# Side-chain choices in a minibinder for an Fe/B12 periplasmic-binding protein

The surface covered by this binder lay on a bacterial Fe/B12 periplasmic-binding domain-containing protein. Target helices supplied a hydrophobic patch bordered by charged side chains, and neighbouring loops added aromatic and polar groups. The 87-residue minibinder met this surface mainly through its first and fourth helices.

Target sequence: MNYLKGPQRIVCLTEETTELLYKFGKQDRIVGISSFTVRPNLAKKEKPIISTFVNAKIDKILALKPDLVIGFSDVQSSIAKELIKNGLNVWISNQRSVNEIKSFIYQLGSLVNAKKKC

Starting binder sequence: SGPTPAEEREINRLMAEAEEAARRGRRGALAELFRQGKALVRRMKGVPPSIERAFERVLRVFDEPSPDTLAFMLYQIFRSLFIARAN

Predicted structure:
């Protein structure tokens, strides 16, 4: 139980978050992914699918007991509302520029204690 | 290696214009921005084919999502581009 390591059970509602965690070498922290996940191909073979682009199986997410759910923008706000009502930690990011995208990559890397990822 | 400074400026322009077009409900303008984004990534080196295909996927069903959702999809594709090229 080392809180300096960050979240250990992450549900990724977007495909690029899954890809980024794999690139960080933190894929063992992923407990659920979107059906839209493309990269890496292995992700769909080894991780449970818990959502489509705009819909999520709330009961399936809850059963995975995530300590963080990562989503994107107000499109997923109704999903976020239901997850928060059920006591989950939710990170909704909303990047609309290149610099904000770069900042998100850095912030996620820092959160999961990944070194020197850009 | 990531996008060049010129490519970053173009990506920023596309996202800013998409935000404005979505605010005004201008679906035709959004469709043009998606076509421009696709053309941009086709000119770039080292971009996985799945990025270009993401633009194509949205354009095939363009009448279904709301203007706000279309802008969000554009932002997400560019997030994916930067992540795919991160090392």
């Amino acid at each position: 139980m080392n809180y300096l390591k960050g979240p250990q059970r992450i549900v990724c509602l977007t495909e690029e978050t899954t890809e980024l965690l794999y690139k960080f070498g933190k894929q063992d922290r992923i407990v659920g992914i979107s059906s839209f996940t493309v990269r890496p191909n292995l992700a769909k073979k080894e991780k449970p699918i818990i959502s489509t682009f705009v819909n999520a199986k709330i009961d399936k997410i809850l059963a995975l007991k995530p300590d963080l759910v990562i989503g994107f923008s107000d499109v997923q706000s109704s999903i976020a509302k239901e997850l928060i009502k059920n006591g989950l930690n939710v990170w909704i990011s909303n990047q609309r520029s290149v610099n904000e995208i770069k900042s998100f990559i850095y912030q996620l890397g820092s959160l999961v204690n990944a070194k020197k990822k850009c | 290696s990531g996008p060049t400074p010129a490519e970053e400026r173009e990506i920023n322009r596309l996202m800013a214009e998409a935000e404005e077009a979505a605010r005004r409900g201008r679906r035709g303008a959004l469709a043009e921005l998606f076509r421009q984004g696709k053309a941009l990534v086709r000119r770039m080196k080292g971009v996985p084919p799945s990025i270009e295909r993401a633009f194509e996927r949205v354009l095939r069903v363009f009448d279904e999502p709301s203007p706000d959702t279309l802008a969000f999809m554009l932002y997400q594709i560019f997030r994916s581009l930067f992540i795919a090229r991160a090392n």

All structures and outcomes described here were computed, and none was measured in an experiment. Each trial made one or more replacements in the parent sequence, meaning the best design up to that point, and was judged against it.

## Helix 4 against the target's helices

The first trial, Arg79→Thr, improved predicted binding. The binder's arginine had formed a salt bridge with target Glu16, hydrogen-bonded to Ser93 and Gln95, and lain against Phe72, Ile101 and Phe104. Threonine gave up the salt bridge and the contacts with Ser93 and Phe72, but still touched Glu16, Ile101 and Phe104 and bonded to Gln95.

Burying a charge means stripping water from it, a cost that a salt bridge does not always repay. A small neutral residue with both a methyl and a hydroxyl group may therefore have suited this partly hydrophobic site better. Thr79 was carried forward.

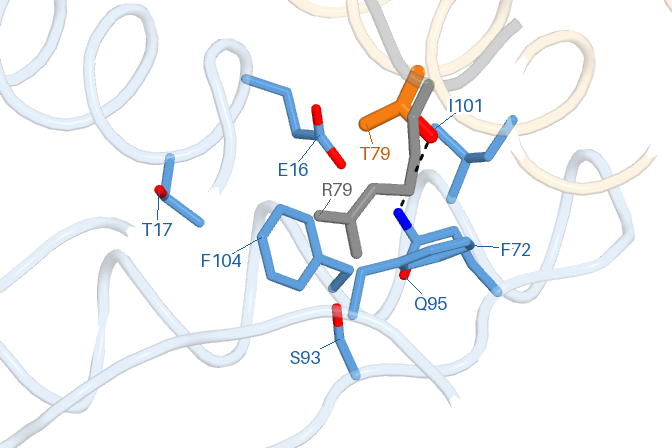
Arg79→Thr beside target Glu16, Gln95, Ile101 and Phe104, with the old side chain in gray, the new one in orange and target residues in blue. The close-ups each come from a single predicted structure, whose polar contacts are dashed; only those that persist from model to model count as bonds in the text.

With Ile83→His, one turn further along the helix, modelled binding weakened greatly. Isoleucine had rested against target Leu20 and Ile105, as well as Glu16, Glu19 and Lys23. Histidine added a hydrogen bond from its backbone to Lys23 but lost Glu16 and Ile105. Its flat, polar ring probably fitted this hydrophobic spot less well than a branched hydrocarbon.

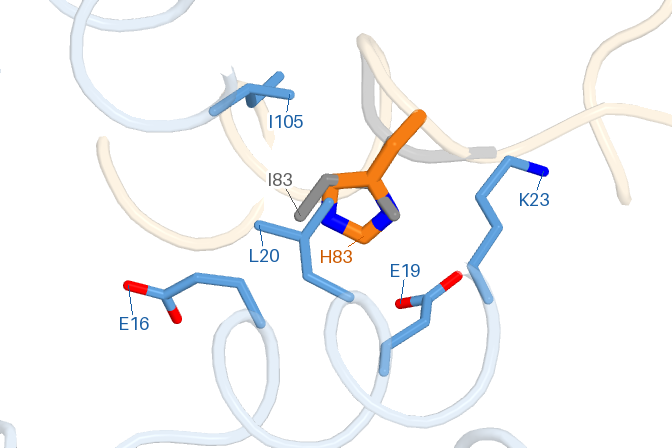
Ile83→His among target Glu16, Glu19, Leu20, Lys23 and Ile105.

At the same position, Ile83→Val was predicted to strengthen binding. Valine, shorter by one carbon, kept all of isoleucine's partners, including target Glu16 and Ile105, and its backbone bonded to Lys23. On helix 3, binder Ser50 gained contact with target Val38, and binder Arg57 with target Glu15 and Phe36. The smaller side chain may have let the binder settle more comfortably while still covering the patch. Val83 joined Thr79 in the parent sequence.

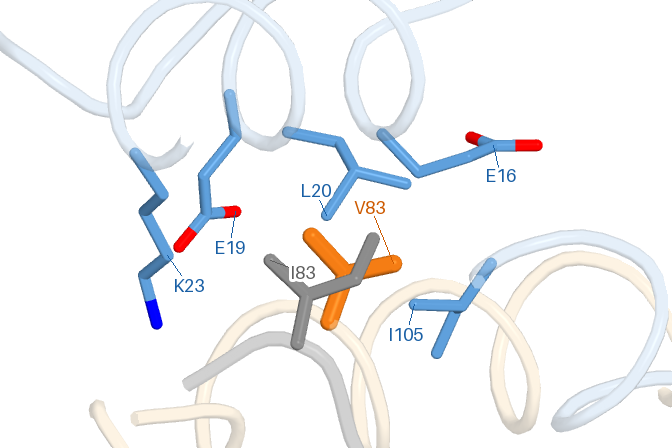
Ile83→Val with target Glu16, Glu19, Leu20, Lys23 and Ile105.

## Helix 4 and the helices that flank it

With Ile51→Thr in helix 3, the binder was predicted to underperform the parent sequence. Isoleucine had only grazed target Arg39, and threonine made no lasting contact with the target. Elsewhere, binder Ser80 lost its hydrogen bond to target Glu16. The direct contacts explained little, although a more polar residue could have disturbed the binder's own packing.

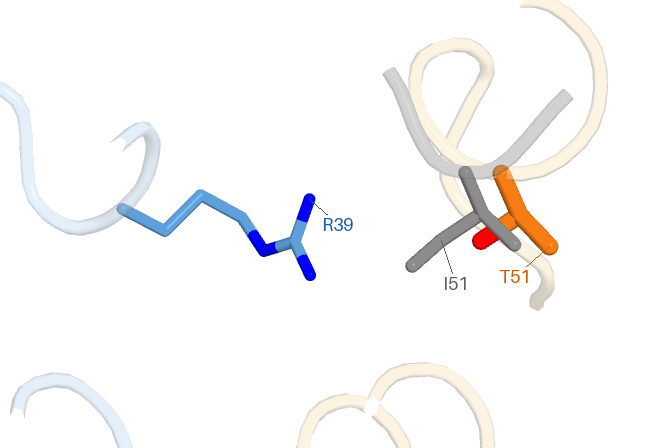
Ile51→Thr near target Arg39.

Set against the parent sequence, Met15→Leu + Phe72→Pro + Ala84→Ser came out about equivalent in predicted binding. On helix 1, Leu15 stayed against target Arg96 and Ser97 but no longer reached Ile101. On helix 4, Pro72 touched target Ser73 and Val75 where phenylalanine had touched Asp74 and Val75, and Ser84 preserved the backbone bond to target Lys23. Contacts from binder Arg57, Val61 and Phe62 were also lost. The replacements may each have mattered little or may have offset one another, and none was kept.

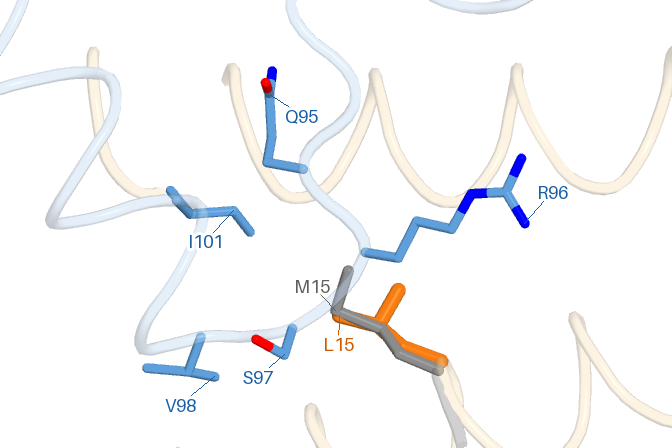
Met15→Leu beside target Arg96, Ser97, Val98 and Ile101.

Under Ser80→Asn + Val83→Asn + Ala84→Arg, predicted binding suffered severely. Binder position 80 switched its hydrogen bond from target Glu16 to Glu15. Asn83 bonded to the backbone of target Glu16, but lost Glu19 and Ile105 and brought a polar amide against Leu20. Arg84 exchanged the backbone bond to target Lys23 for salt bridges with Glu15 and Glu19. It also approached the like charge of target Arg39, which lost its contacts with binder Pro48 and Ser50.

Poorer hydrophobic cover and charge repulsion were both plausible causes, though the trial could not separate them. The new salt bridges were evidently not enough to compensate.

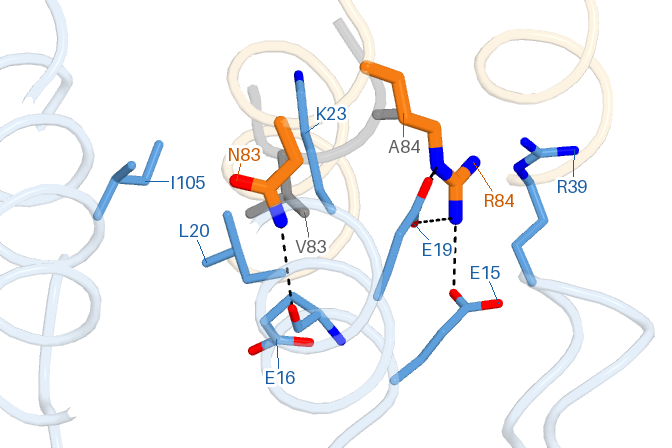
Val83→Asn + Ala84→Arg with target Glu15, Glu16, Glu19, Leu20, Lys23 and Arg39.

With Glu19→Asp + Tyr75→Arg + Ala84→Lys, computed binding weakened sharply. The binder's Asp19 maintained the salt bridge to target Arg96. Tyr75 had lain against that same arginine, so Arg75, while gaining a hydrogen bond to target Ser73, brought positive charges together. Lys84 paired with the target's Glu19 and lost the backbone bond to Lys23. Repulsion at position 75 or disruption around position 84 could have contributed, but no replacement was tested alone.

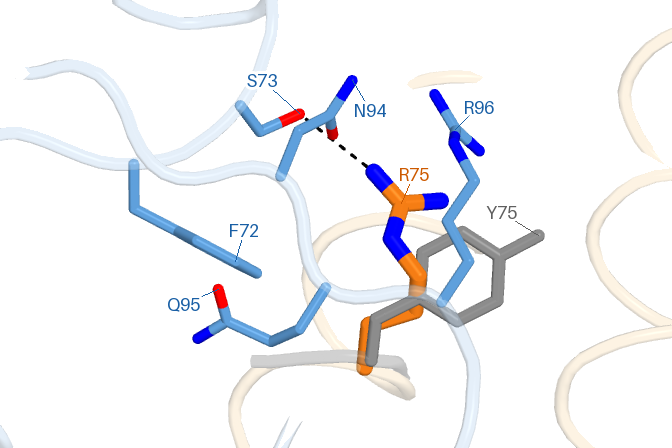
Tyr75→Arg beside target Phe72, Ser73 and Arg96.

The next trial, Arg57→Asn in helix 3, was predicted to leave binding essentially unchanged. Arginine had formed a salt bridge with target Glu15, leaned on Phe36 and bonded to its backbone, whereas asparagine had no persistent partner. Those interactions perhaps repaid only the cost of immobilizing a long, well-hydrated side chain. The parent sequence retained Arg57.

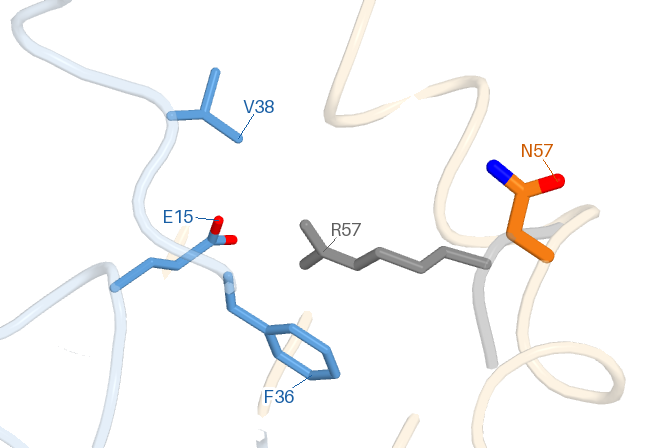
Arg57→Asn near target Glu15, Phe36 and Val38.

## The hydrophobic patch and the neighbouring loop

With Phe82→Ile in helix 4, the binder fell short of the parent sequence in modelled binding. The phenyl ring had spanned target Val98 and Ile101, while isoleucine reached only Ile101, suggesting that it covered too little of the patch. Binder Ser50 and Arg57 lost contacts too, although the previous trial had suggested that those of Arg57 were dispensable.

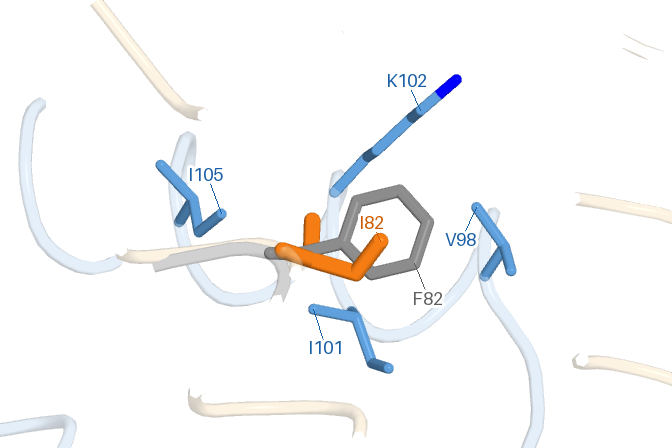
Phe82→Ile facing target Val98, Ile101, Lys102 and Ile105.

Compared with the parent sequence, Phe72→Asn gave roughly equivalent predicted binding. The binder's ring had rested on Asp74 and Val75 in a target loop. Asparagine kept Val75, touched the target's own Phe72, and hydrogen-bonded to Ser73 and Asp74. Meanwhile, binder Asp68 came near the like charge of target Asp74, and some helix 3 contacts disappeared. Gains and losses may have balanced, particularly as new hydrogen bonds often just replace bonds to water. The replacement was not adopted.

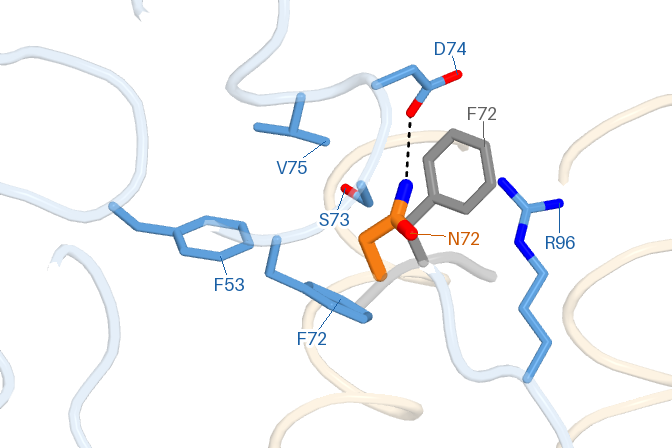
Binder Phe72→Asn beside target Phe72, Ser73, Asp74 and Val75.

In the case of Phe82→Leu, predicted binding suffered. Leucine touched both target Val98 and Ile101, just as phenylalanine had, while binder Arg57 and Val61 lost contact with target Phe36 and the salt bridge to target Glu15 broke. Since both aliphatic replacements fell short, the breadth of the aromatic ring probably mattered more than simply reaching the same neighbours.

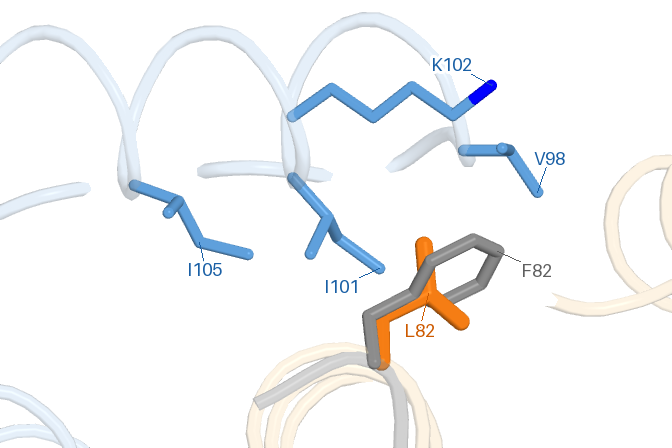
Phe82→Leu facing target Val98, Ile101, Lys102 and Ile105.

With Val83→Tyr, expected binding weakened by a wide margin. Tyrosine hydrogen-bonded to target Glu19 and lay against Leu20 and Lys23, but it lost valine's contacts with Glu16 and Ile105. Contacts with the target's loops also shifted, as though the large ring had displaced the binder. Histidine, asparagine and tyrosine had all lost target Ile105, which suggested a site suited to a compact, nonpolar side chain.

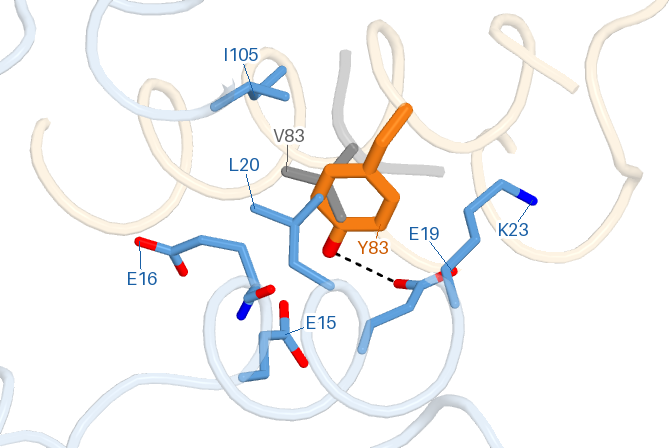
Val83→Tyr among target Glu16, Glu19, Leu20, Lys23 and Ile105.

On helix 1, Asn12→Met was predicted to make little difference to binding. Asparagine had touched target Val98 and hydrogen-bonded to its backbone, and methionine kept the contact without the bond. Either that bond was worth little or the more hydrophobic side chain made up for it. Asn12 stayed in the parent sequence.

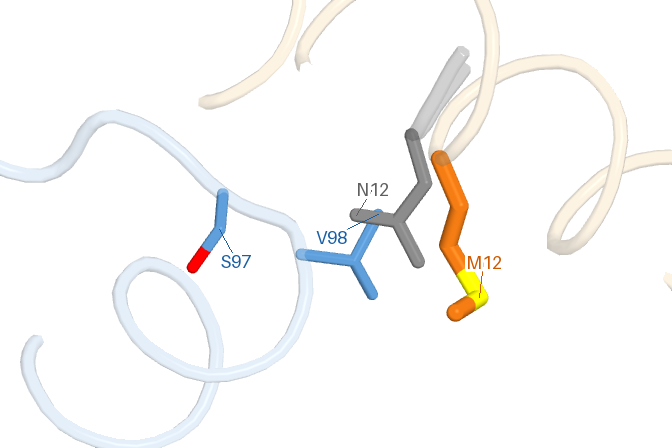
Asn12→Met next to target Ser97 and Val98.

With Phe82→Gln in place, the binder was predicted to fall far below the parent sequence. The variant could not be placed reliably on the target, so its contacts remained uncertain. A polar amide would be a poor substitute for the ring that had covered target Val98 and Ile101, which could explain why it fared worse than isoleucine or leucine.

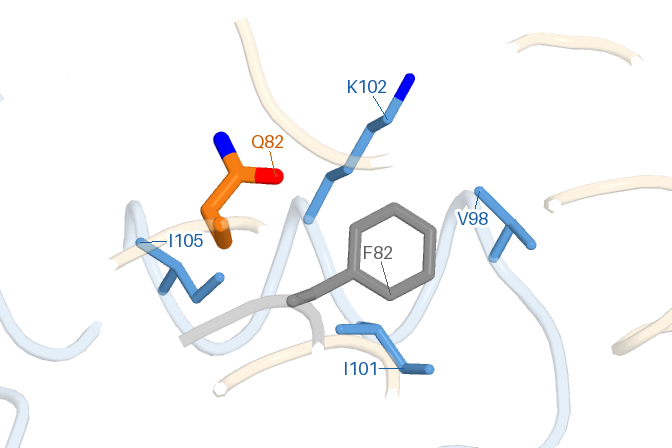
Phe82→Gln, laid onto the earlier design's pose, with target Val98, Ile101, Lys102 and Ile105.

## The two ends of helix 4

Relative to the parent sequence, Ala71→Arg + Phe72→Ala + Arg85→Met gave stronger predicted binding. Ala71 had made no stable target contact, whereas Arg71 formed a salt bridge with target Asp74, despite lying near the positive Arg96. Ala72 kept target Val75 and released Asp74, and position 85 only brushed target Lys23 before and after. Binder Gln76 gained a hydrogen bond to target Glu15, while binder Asp68 drew close to the like-charged Asp74.

Removing the ring may have opened the acidic loop residue to the new arginine, but the gain could be assigned only to the combination. All three replacements were carried forward.

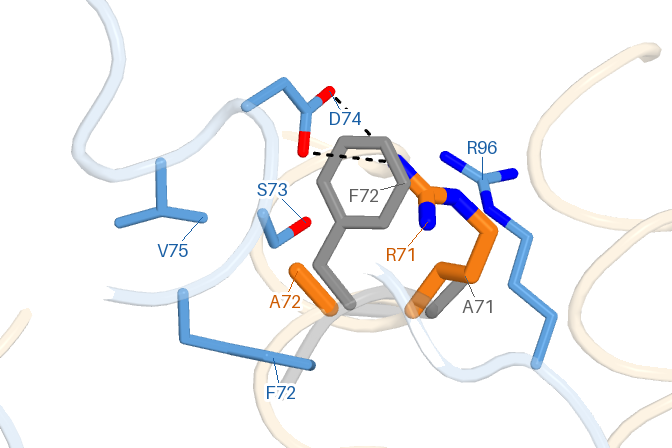
Ala71→Arg + Phe72→Ala beside target Ser73, Asp74, Val75 and Arg96.

As for Ala86→Leu, in the loop after helix 4, predicted binding was largely unaffected. Both residues hydrogen-bonded to target Lys23 through their backbone, and the larger side chain found no additional partner, which probably explained the tie. Ala86 was retained.

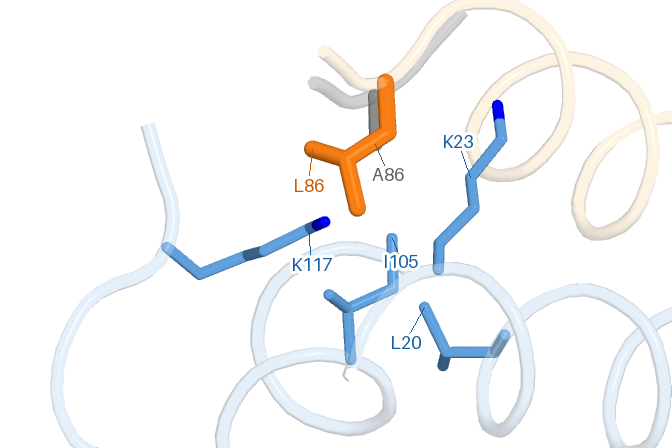
Ala86→Leu near target Leu20, Lys23, Ile105 and Lys117.

## The interface as a whole

The best design combined Ala71→Arg + Phe72→Ala + Arg79→Thr + Ile83→Val + Arg85→Met. It was predicted to bind far better than the starting sequence, and its interface was modelled with confidence.

Final binder sequence: SGPTPAEEREINRLMAEAEEAARRGRRGALAELFRQGKALVRRMKGVPPSIERAFERVLRVFDEPSPDTLRAMLYQIFTSLFVAMAN

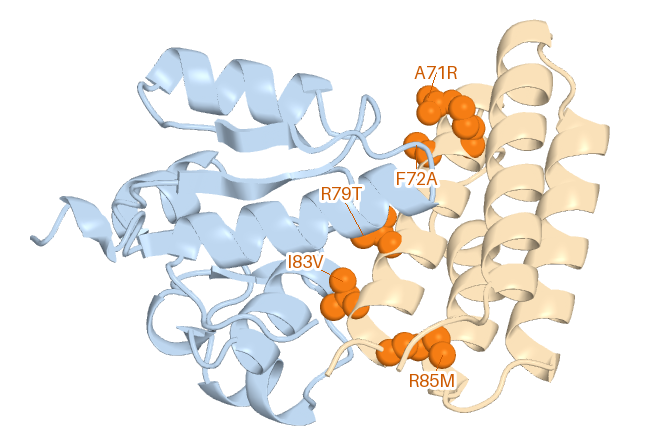
The whole final complex, with the target in pale blue, the binder in pale orange and side chains that differ from the start as orange spheres.

The predictions favored a binder anchored by helix 4, with three positions showing the clearest preferences. At 79, small neutral threonine did better than arginine beside target Gln95, Ile101 and Phe104. At 82, phenylalanine was the best cover tested for target Val98 and Ile101. At 83, a compact branched hydrocarbon, preferably valine, suited target Leu20 and Ile105.

Around this core, the favored design kept binder Tyr75 against target Arg96, a small residue at 84 with its backbone bonded to target Lys23, and isoleucine at 51. Arg71 facing target Asp74 was favored as part of a set with Ala72 and Met85. Binder positions 12, 57, 72 and 86 tolerated the single replacements tried.

The predictions argued against aliphatic or polar substitutes at 82 and against bulky or polar residues at 83. Less certainly, because the evidence came from combined replacements, they also disfavored long, positively charged side chains at 75 and 84. Overall, they rewarded a close fit to the hydrophobic patch more consistently than extra hydrogen bonds or salt bridges.